# Substitutions in a minibinder against Endonuclease V

The target was Endonuclease V from Fervidicoccus fontis.

Target sequence: MDMFMKRRFSIKKAKASQLLFKEKAFAQLSLIKTYLSDNINIAAVDCAFTKGKEIIASAVAYRREENDAFFVAIRDKIRIPYIPGFLGFREVPVAAAAVSILRDFVDIDLLLVDGHGIAHPRFSGSATHLGLALDIPTIGVAKSLLVYDKIDEEGNFFYKGILIGKILSYPENARKLYISPGYKIPLEKAFEIVKNLRKKPGLPFPLNYADKISKKVAKDEL

Starting binder sequence: MLEELRRRREELAKKIMRSGEISPEELKELTRLSREIRELADEIGDSGRTIVFFREKNGKKIAIVA

The two are predicted to dock like this:
């Protein structure tokens, strides 16, 4: 198979794509055109990697009123090397496929993504990339900071003079989570939603289910 | 031919997920498709990707590996 048929990952092209994603995402964030109602359908997606060079993307939605959980996981081969700052190119193709299948069963108004949104060196983390790919509002929910220059007293964090996210320390004594807008949602709303979904220490509901299932599928522990 | 069989299995899995129940006829068909897919995938060395469907409603669980 020649190089054209098994394309080599290009950092230069990937950076150019990420800058285009940033441009589109920032245009949407500056506009007051997307309002989420109080009764929205929230799904979550997480990715895990196996020792066998495979990726598991897991998408979950839980309809609490009907006590009805839908879950789709896709296990596929990794075709792109890991390069810091370019994780979305590994994750988004499979994550988008999993979410697309989940949408056959449930409406999805908002997607929680384990990872960063605009809190990224080129403001184009996995949540931003995925939101653009699916045209769905997304929120990045991360367990650690990737980039920042400044954190203020309210937990807002900035990079290159841009407000890129906010630290969630609620509930009391829970590990900190780093909330960033991904696509079509302003930070204030994103933070409010995630805070209300995090009633216990750990990941907010339903992202906690996506995380658990991705790990089980990666270990062949269905 | 292999991709068509995979598509048919996926569509059957989706139908079962929407209903929340699997009939004896659906189980038999799913088993047949999976066997045929495995035989062809092994023959040409193309294992493809795996899709896991899971639904839980009021304690009732359905899981399909496709």
């Amino acid at each position: 198979m020649d190089m054209f048929m098994k394309r080599r990952f290009s950092i230069k092209k990937a950076k150019a794509s990420q800058l285009l994603f940033k441009e589109k995402a920032f245009a949407q964030l500056s506009l007051i055109k997307t309002y989420l109602s109080d009764n929205i359908n929230i799904a979550a997606v997480d990715c895990a990697f196996t020792k066998g060079k495979e990726i598991i993307a897991s998408a979950v939605a839980y309809r609490r009123e009907e006590n009805d959980a839908f879950f789709v996981a896709i296990r596929d081969k990794i075709r792109i090397p890991y390069i810091p700052g370019f994780l979305g190119f590994r994750e988004v193709p499979v994550a988008a496929a999993a979410v697309s299948i989940l949408r056959d069963f449930v409406d999805i108004d908002l997607l929680l993504v384990d990872g960063h949104g605009i809190a990224h060196p080129r403001f184009s983390g996995s949540a931003t990339h995925l939101g653009l790919a699916l045209d769905i509002p997304t929120i990045g929910v991360a367990k650690s900071l990737l980039v920042y220059d400044k954190i203020d007293e309210e937990g807002n964090f900035f990079y290159k003079g841009i407000l890129i996210g906010k630290i969630l320390s609620y509930p009391e004594n829970a590990r900190k989570l780093y909330i960033s807008p991904g696509y079509k949602i302003p930070l204030e709303k994103a933070f409010e939603i995630v805070k209300n979904l995090r009633k216990k220490p750990g990941l907010p509901f339903p992202l906690n289910y996506a995380d658990k299932i991705s790990k089980k599928v990666a270990k062949d522990e269905l | 031919m292999l991709e068509e069989l995979r598509r048919r299995r996926e569509e059957l899995a989706k139908k079962i997920m929407r209903s929340g129940e699997i009939s004896p006829e659906e189980l038999k068909e799913l088993t047949r498709l999976s066997r045929e897919i495995r035989e062809l995938a092994d023959e040409i060395g193309d294992s493809g990707r795996t899709i896991v469907f899971f639904r839980e409603k009021n304690g009732k669980k359905i899981a399909i590996v496709a």

Every structure and every change in binding described here was predicted by calculation, and none was measured.

## K14I and T50F

The first design put K14I in the binder's first helix and T50F in its first strand, and it ranked worse than the start. I14 still touched the target's D104 and F105, but could not replace lysine's salt bridge to D104. F50 kept its backbone hydrogen bond to target R75 and added packing there. Elsewhere, binder V52 gained contact with target F71, while binder I51 and F53 lost target I101 and F105, respectively. The losses plausibly outweighed the gains, and the start remained the incumbent, our best design so far.

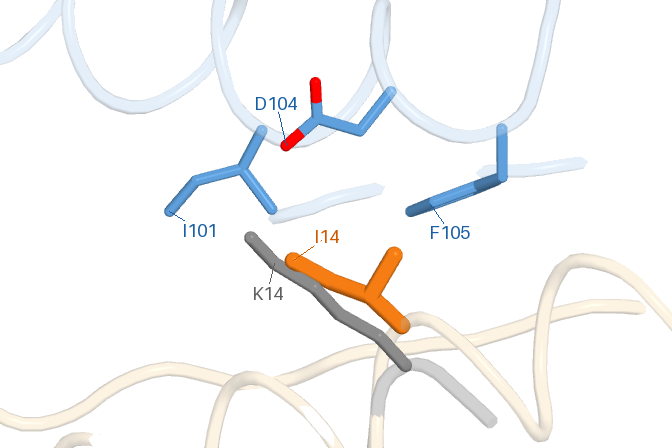
K14I near target I101, D104 and F105, with the old side chain gray, the new one orange and target residues blue. The close-ups each come from a single predicted structure, whose polar contacts are dashed; a bond that most other predictions lack is treated as absent in the text.

## V52K and E56M

With V52K and E56M, both in the first strand, computed binding went down. The two positions kept their backbone hydrogen bonds, to target A73 and A69 respectively, and K52 even added a hydrogen bond to the backbone of target L222. So the contacts did not explain the decline. Perhaps lysine suited this spot less well than valine, which is nonpolar and favors strands.

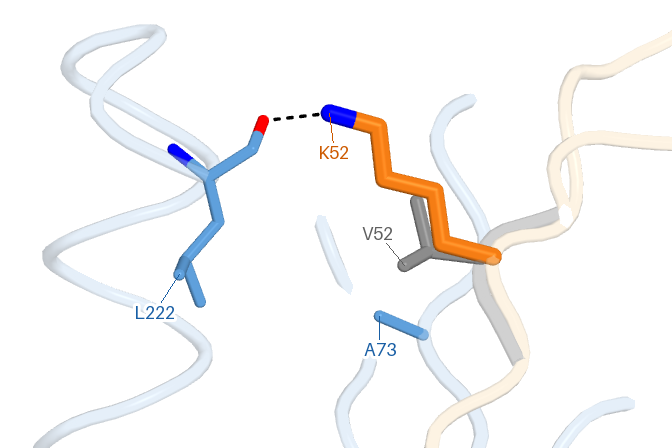
V52K beside target A73 and L222.

## M17I and D46E

Next came M17I in the first helix and D46E in a loop, and the ranking was about the same. Methionine had touched target F105, whereas isoleucine reached both F105 and F70. Binder F54 also picked up target L222, and position 46 had no lasting contact either way. The extra packing brought no clear benefit, so the incumbent stayed.

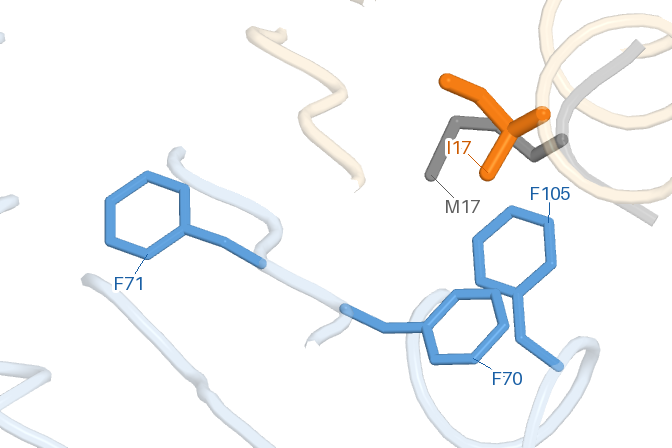
M17I with target F70, F71 and F105.

## F54V, E56D and K57R

Three substitutions in the first strand, F54V, E56D and K57R, were strongly disfavored by the calculation. In the incumbent, F54 and E56 made backbone hydrogen bonds to target F71 and A69, F54 also lay against F71, and K57 against target D68. The new design could not be placed reliably, leaving no contacts to compare. Aspartate is a poor strand former and may have disturbed the pairing, though it was not tested alone.

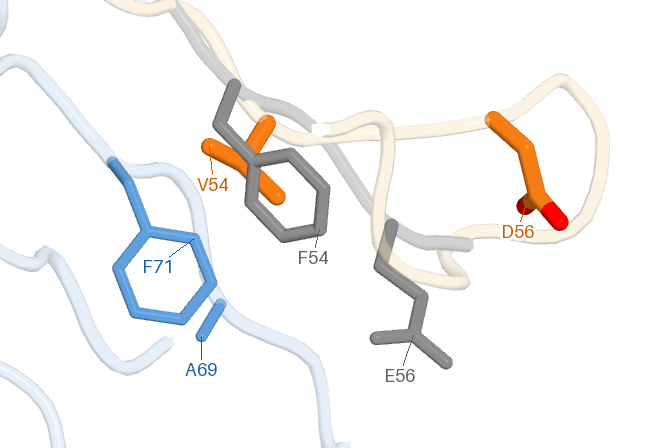
F54V and E56D with target A69 and F71.

## R18E, R49W and R55I

Replacing three binder arginines, through R18E, R49W and R55I, gave a design that ranked far worse. R18 in the first helix had touched target F105, and R49 in a loop had touched target I74 and D76. R55 in the first strand had combined packing on target F70 with a salt bridge to D68. No trustworthy model of the complex emerged. Removing so much positive charge, some of it beside target aspartates, was one possible cause.

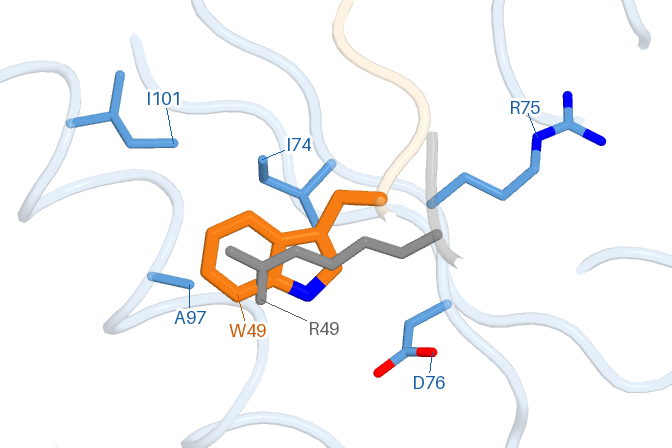
R49W among target I74, R75, D76, A97 and I101.

## F53M, F54A and R55L

When three strand neighbors changed together, as F53M, F54A and R55L, the modelled interface deteriorated sharply. M53 held on to target I101 but lost F105. A54 retained its backbone bond and contact with target F71, though with a much smaller side chain. L55 still met target F70 but gave up the salt bridge to D68. Farther along, binder N58 lost its hydrogen bonds to target N67, suggesting that this end of the pairing had loosened.

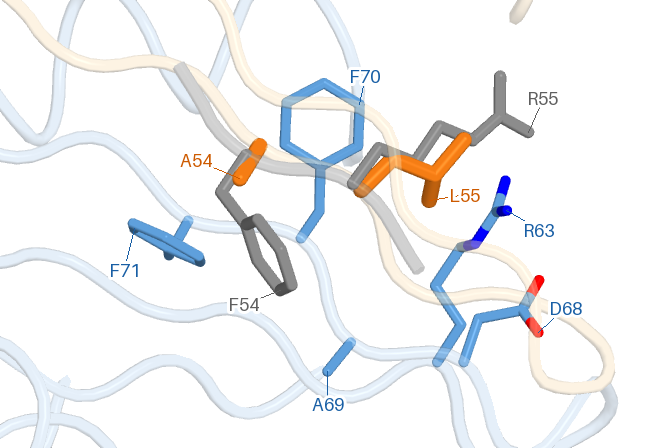
F54A and R55L with target R63, D68, A69, F70 and F71.

## E10N, V52I and F53H

A design with E10N in the first helix and V52I and F53H in the first strand was predicted to bind much more weakly. E10 had only grazed target I101, and N10 made no persistent contact. I52 kept its backbone bond and added packing against target F71 and V217. H53 stayed against target F105 but lost I101. A polar ring in that hydrophobic patch was a reasonable suspect, although the three effects could not be separated.

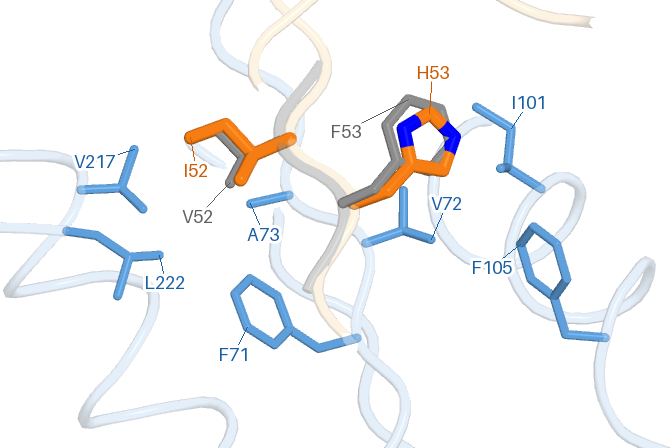
V52I and F53H with target F71, V72, A73, I101, F105, V217 and L222.

## M17I and F54I

M17I then returned alongside F54I, and computed binding went up. From the helix, I17 again added target F70 to its contact with F105. In the strand, I54 preserved phenylalanine's backbone bond and packing with target F71. Isoleucine branches close to the backbone, which favors a strand and may have steadied the pairing. Recall that M17I with D46E had changed little, which hinted at a role for F54I or the combination. This design became the incumbent.

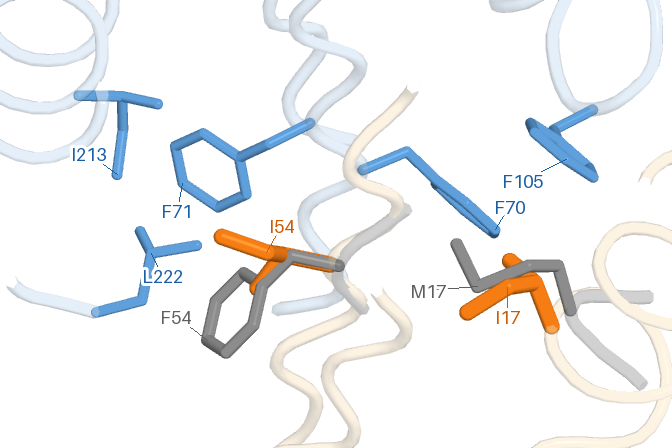
F54I and M17I with target F70, F71, F105, I213 and L222.

## E56V, I62V and I64V

On that new background, E56V, I62V and I64V left the ranking essentially unchanged. V56 made the same backbone bond to target A69 as glutamate had, a bond that requires no particular side chain. Binder positions 62 and 64, in the second strand, had no stable target contact before or after. Binder V52 lost a contact that the incumbent made with target L222, without evident cost. None of these substitutions was kept.

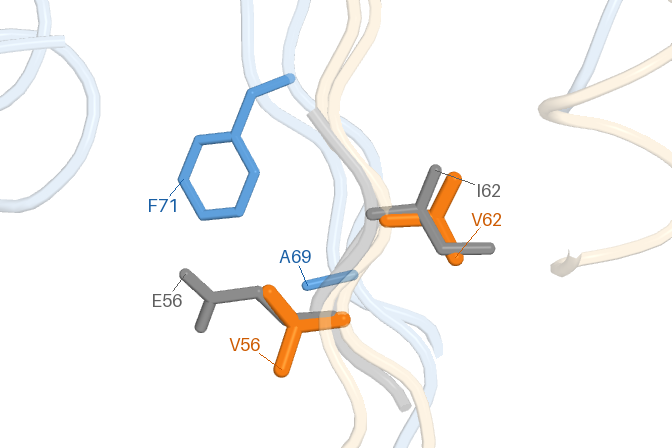
E56V and I62V, with target A69 and F71 drawn.

## R8Q and E56V

Pairing R8Q with E56V was neither favored nor disfavored by the calculation. Position 8, in the binder's first helix, did not steadily engage the target as either residue. V56 again simply maintained the backbone bond to target A69, so glutamate's charge appeared dispensable there.

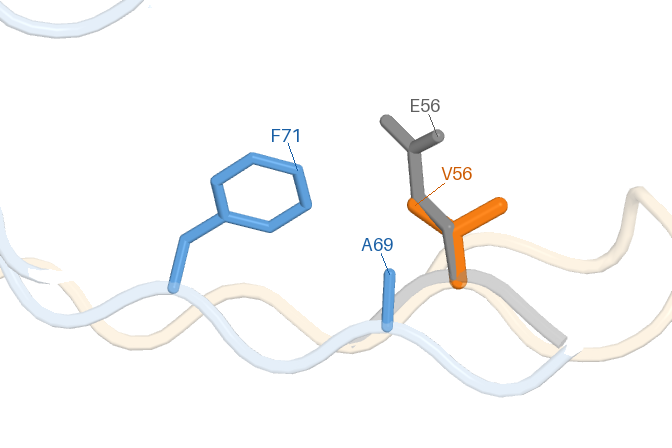
E56V beside target A69 and F71.

## I17V, K57R and N58H

The design carrying I17V, K57R and N58H ranked worse than the incumbent. V17 still reached target F70 and F105. At the strand's end, R57 touched target D68 but lacked the salt bridge that K57 made in the incumbent. In the following loop, H58 kept the backbone bond to target N67 but lost asparagine's additional hydrogen bond to it. Meanwhile, contact with target L222 passed from binder V52 to I54. The lost polar interactions offered the likeliest explanation.

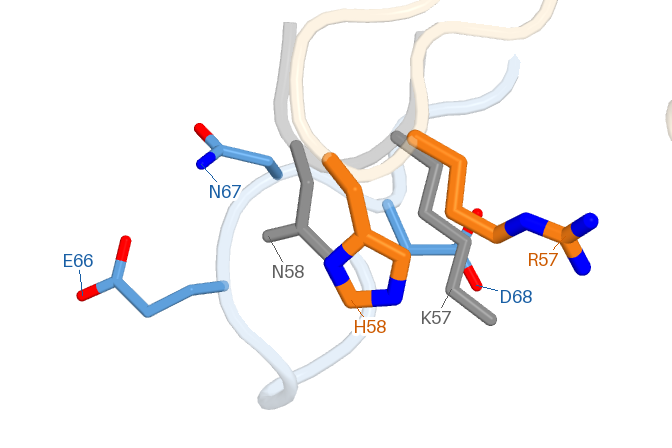
K57R and N58H with target E66, N67 and D68.

## E3R and E25A

With E3R in the first helix and E25A in the second, computed binding held about level. Neither position had a lasting contact with the target, before or after. Making the binder more positive at these sites apparently offered little.

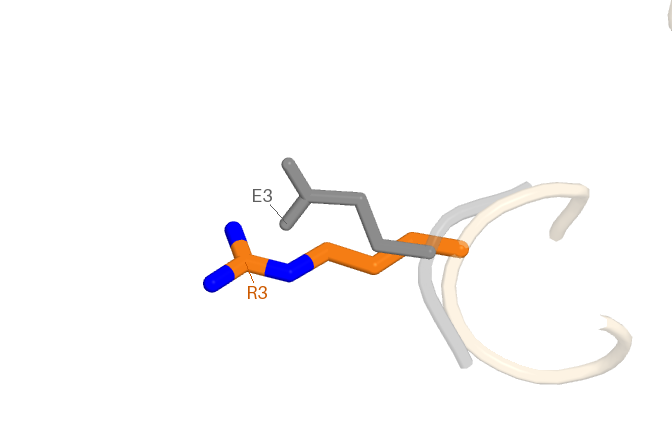
E3R, with no target residue close enough to be drawn.

## R18A, T50Q and F53L

R18A in the first helix, together with T50Q and F53L in the first strand, ranked about even with the incumbent. A18 still touched target F105, and Q50 kept the backbone bond to target R75. L53 traded target I101 and F105 for V72, while binder K14 gained target I101 and binder I51 lost target I74. So an aromatic ring at position 53 was not essential in this setting, perhaps because leucine found other hydrophobic packing.

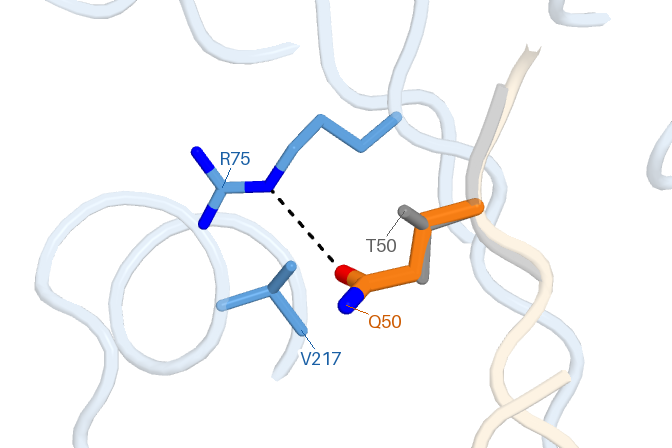
T50Q near target R75 and V217.

## I37V and E56V

Combining I37V with E56V made no appreciable difference to predicted binding. Position 37, in the binder's second helix, had no regular partner on the target with either side chain. V56 once more kept the backbone bond to target A69 and added nothing.

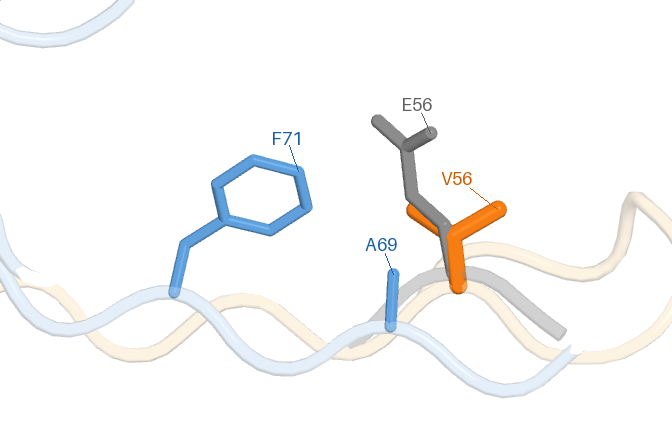
E56V with target A69 and F71.

## T50Q and I51M

After T50Q and I51M, at the start of the first strand, the modelled interface was about as good as before. Q50 retained its backbone bond to target R75 and also leaned against that residue. M51 kept target I101 but lost isoleucine's contact with I74. The gain and loss may have cancelled, or both may have been minor, and the incumbent stood.

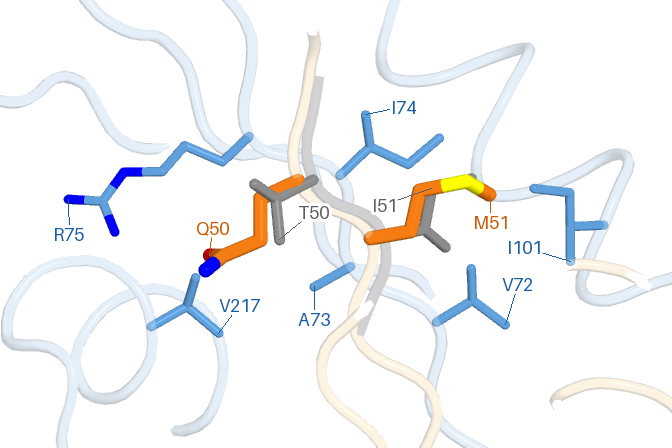
I51M and T50Q with target V72, A73, I74, R75, I101 and V217.

## E56I, I62V and A66I

E56I in the first strand, with I62V and A66I in the second, was predicted to bind more tightly. I56 kept the backbone bond to target A69 and also reached the ring of target F71, which glutamate, methionine and valine had not done. Binder positions 62 and 66 had no consistent target contact before or after. The new hydrophobic packing was a tempting explanation, but the second strand could have contributed through the binder's own fold. All three substitutions were carried forward.

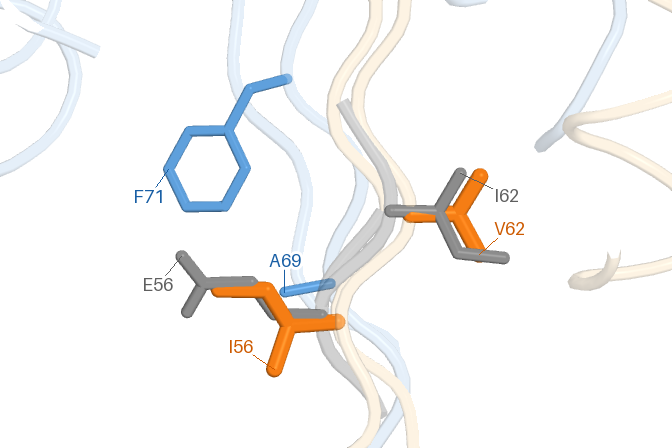
E56I and I62V, with target A69 and F71 drawn.

## E26D, T31D and I56V

Against this incumbent, E26D and T31D in the second helix plus I56V in the first strand ranked about the same. Neither helix position engaged the target steadily in either form. V56 kept the backbone bond to target A69 but no longer reached F71. Losing that contact without a clear penalty cast doubt on it as the sole source of the previous gain. The incumbent was retained.

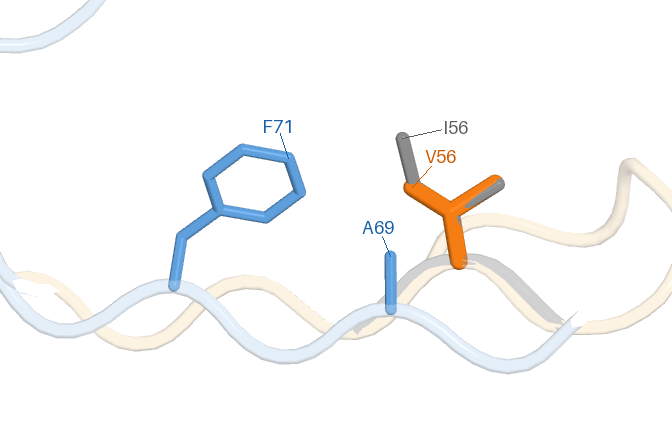
I56V beside target A69 and F71.

## M17I, F54I, E56I, I62V and A66I together

The best design overall carried these five substitutions. It ranked far better than the start, and its interface was predicted with confidence.

Final binder sequence: MLEELRRRREELAKKIIRSGEISPEELKELTRLSREIRELADEIGDSGRTIVFIRIKNGKKVAIVI

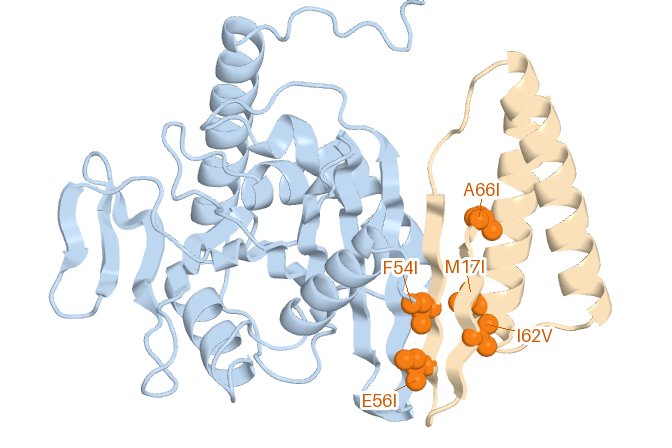
The whole final complex, with the target pale blue, the binder pale orange and side chains that differ from the start as orange spheres.

So what did this target want from a binder? The predictions favored a strand paired with the target's own, with binder positions 50, 52, 54 and 56 making backbone hydrogen bonds to target R75, A73, F71 and A69. Branched hydrophobic side chains suited that face: valine at 52, isoleucine at 54, and isoleucine or valine at 56. They also favored hydrophobic residues at binder positions 17, 51 and 53, covering the target's F70, I74, I101 and F105.

Around that core, the best model placed binder K14, R49 and R55 in salt bridges with target D104, D76 and D68, kept binder K57 against D68, and joined binder N58 to target N67 through hydrogen bonds.

The changes to avoid, all inferred from combined substitutions, were removing those salt bridges or hydrogen bonds, putting charged or polar residues at binder positions 52 and 53, and introducing alanine at 54 or aspartate at 56. Extra contacts alone did not reliably raise computed binding.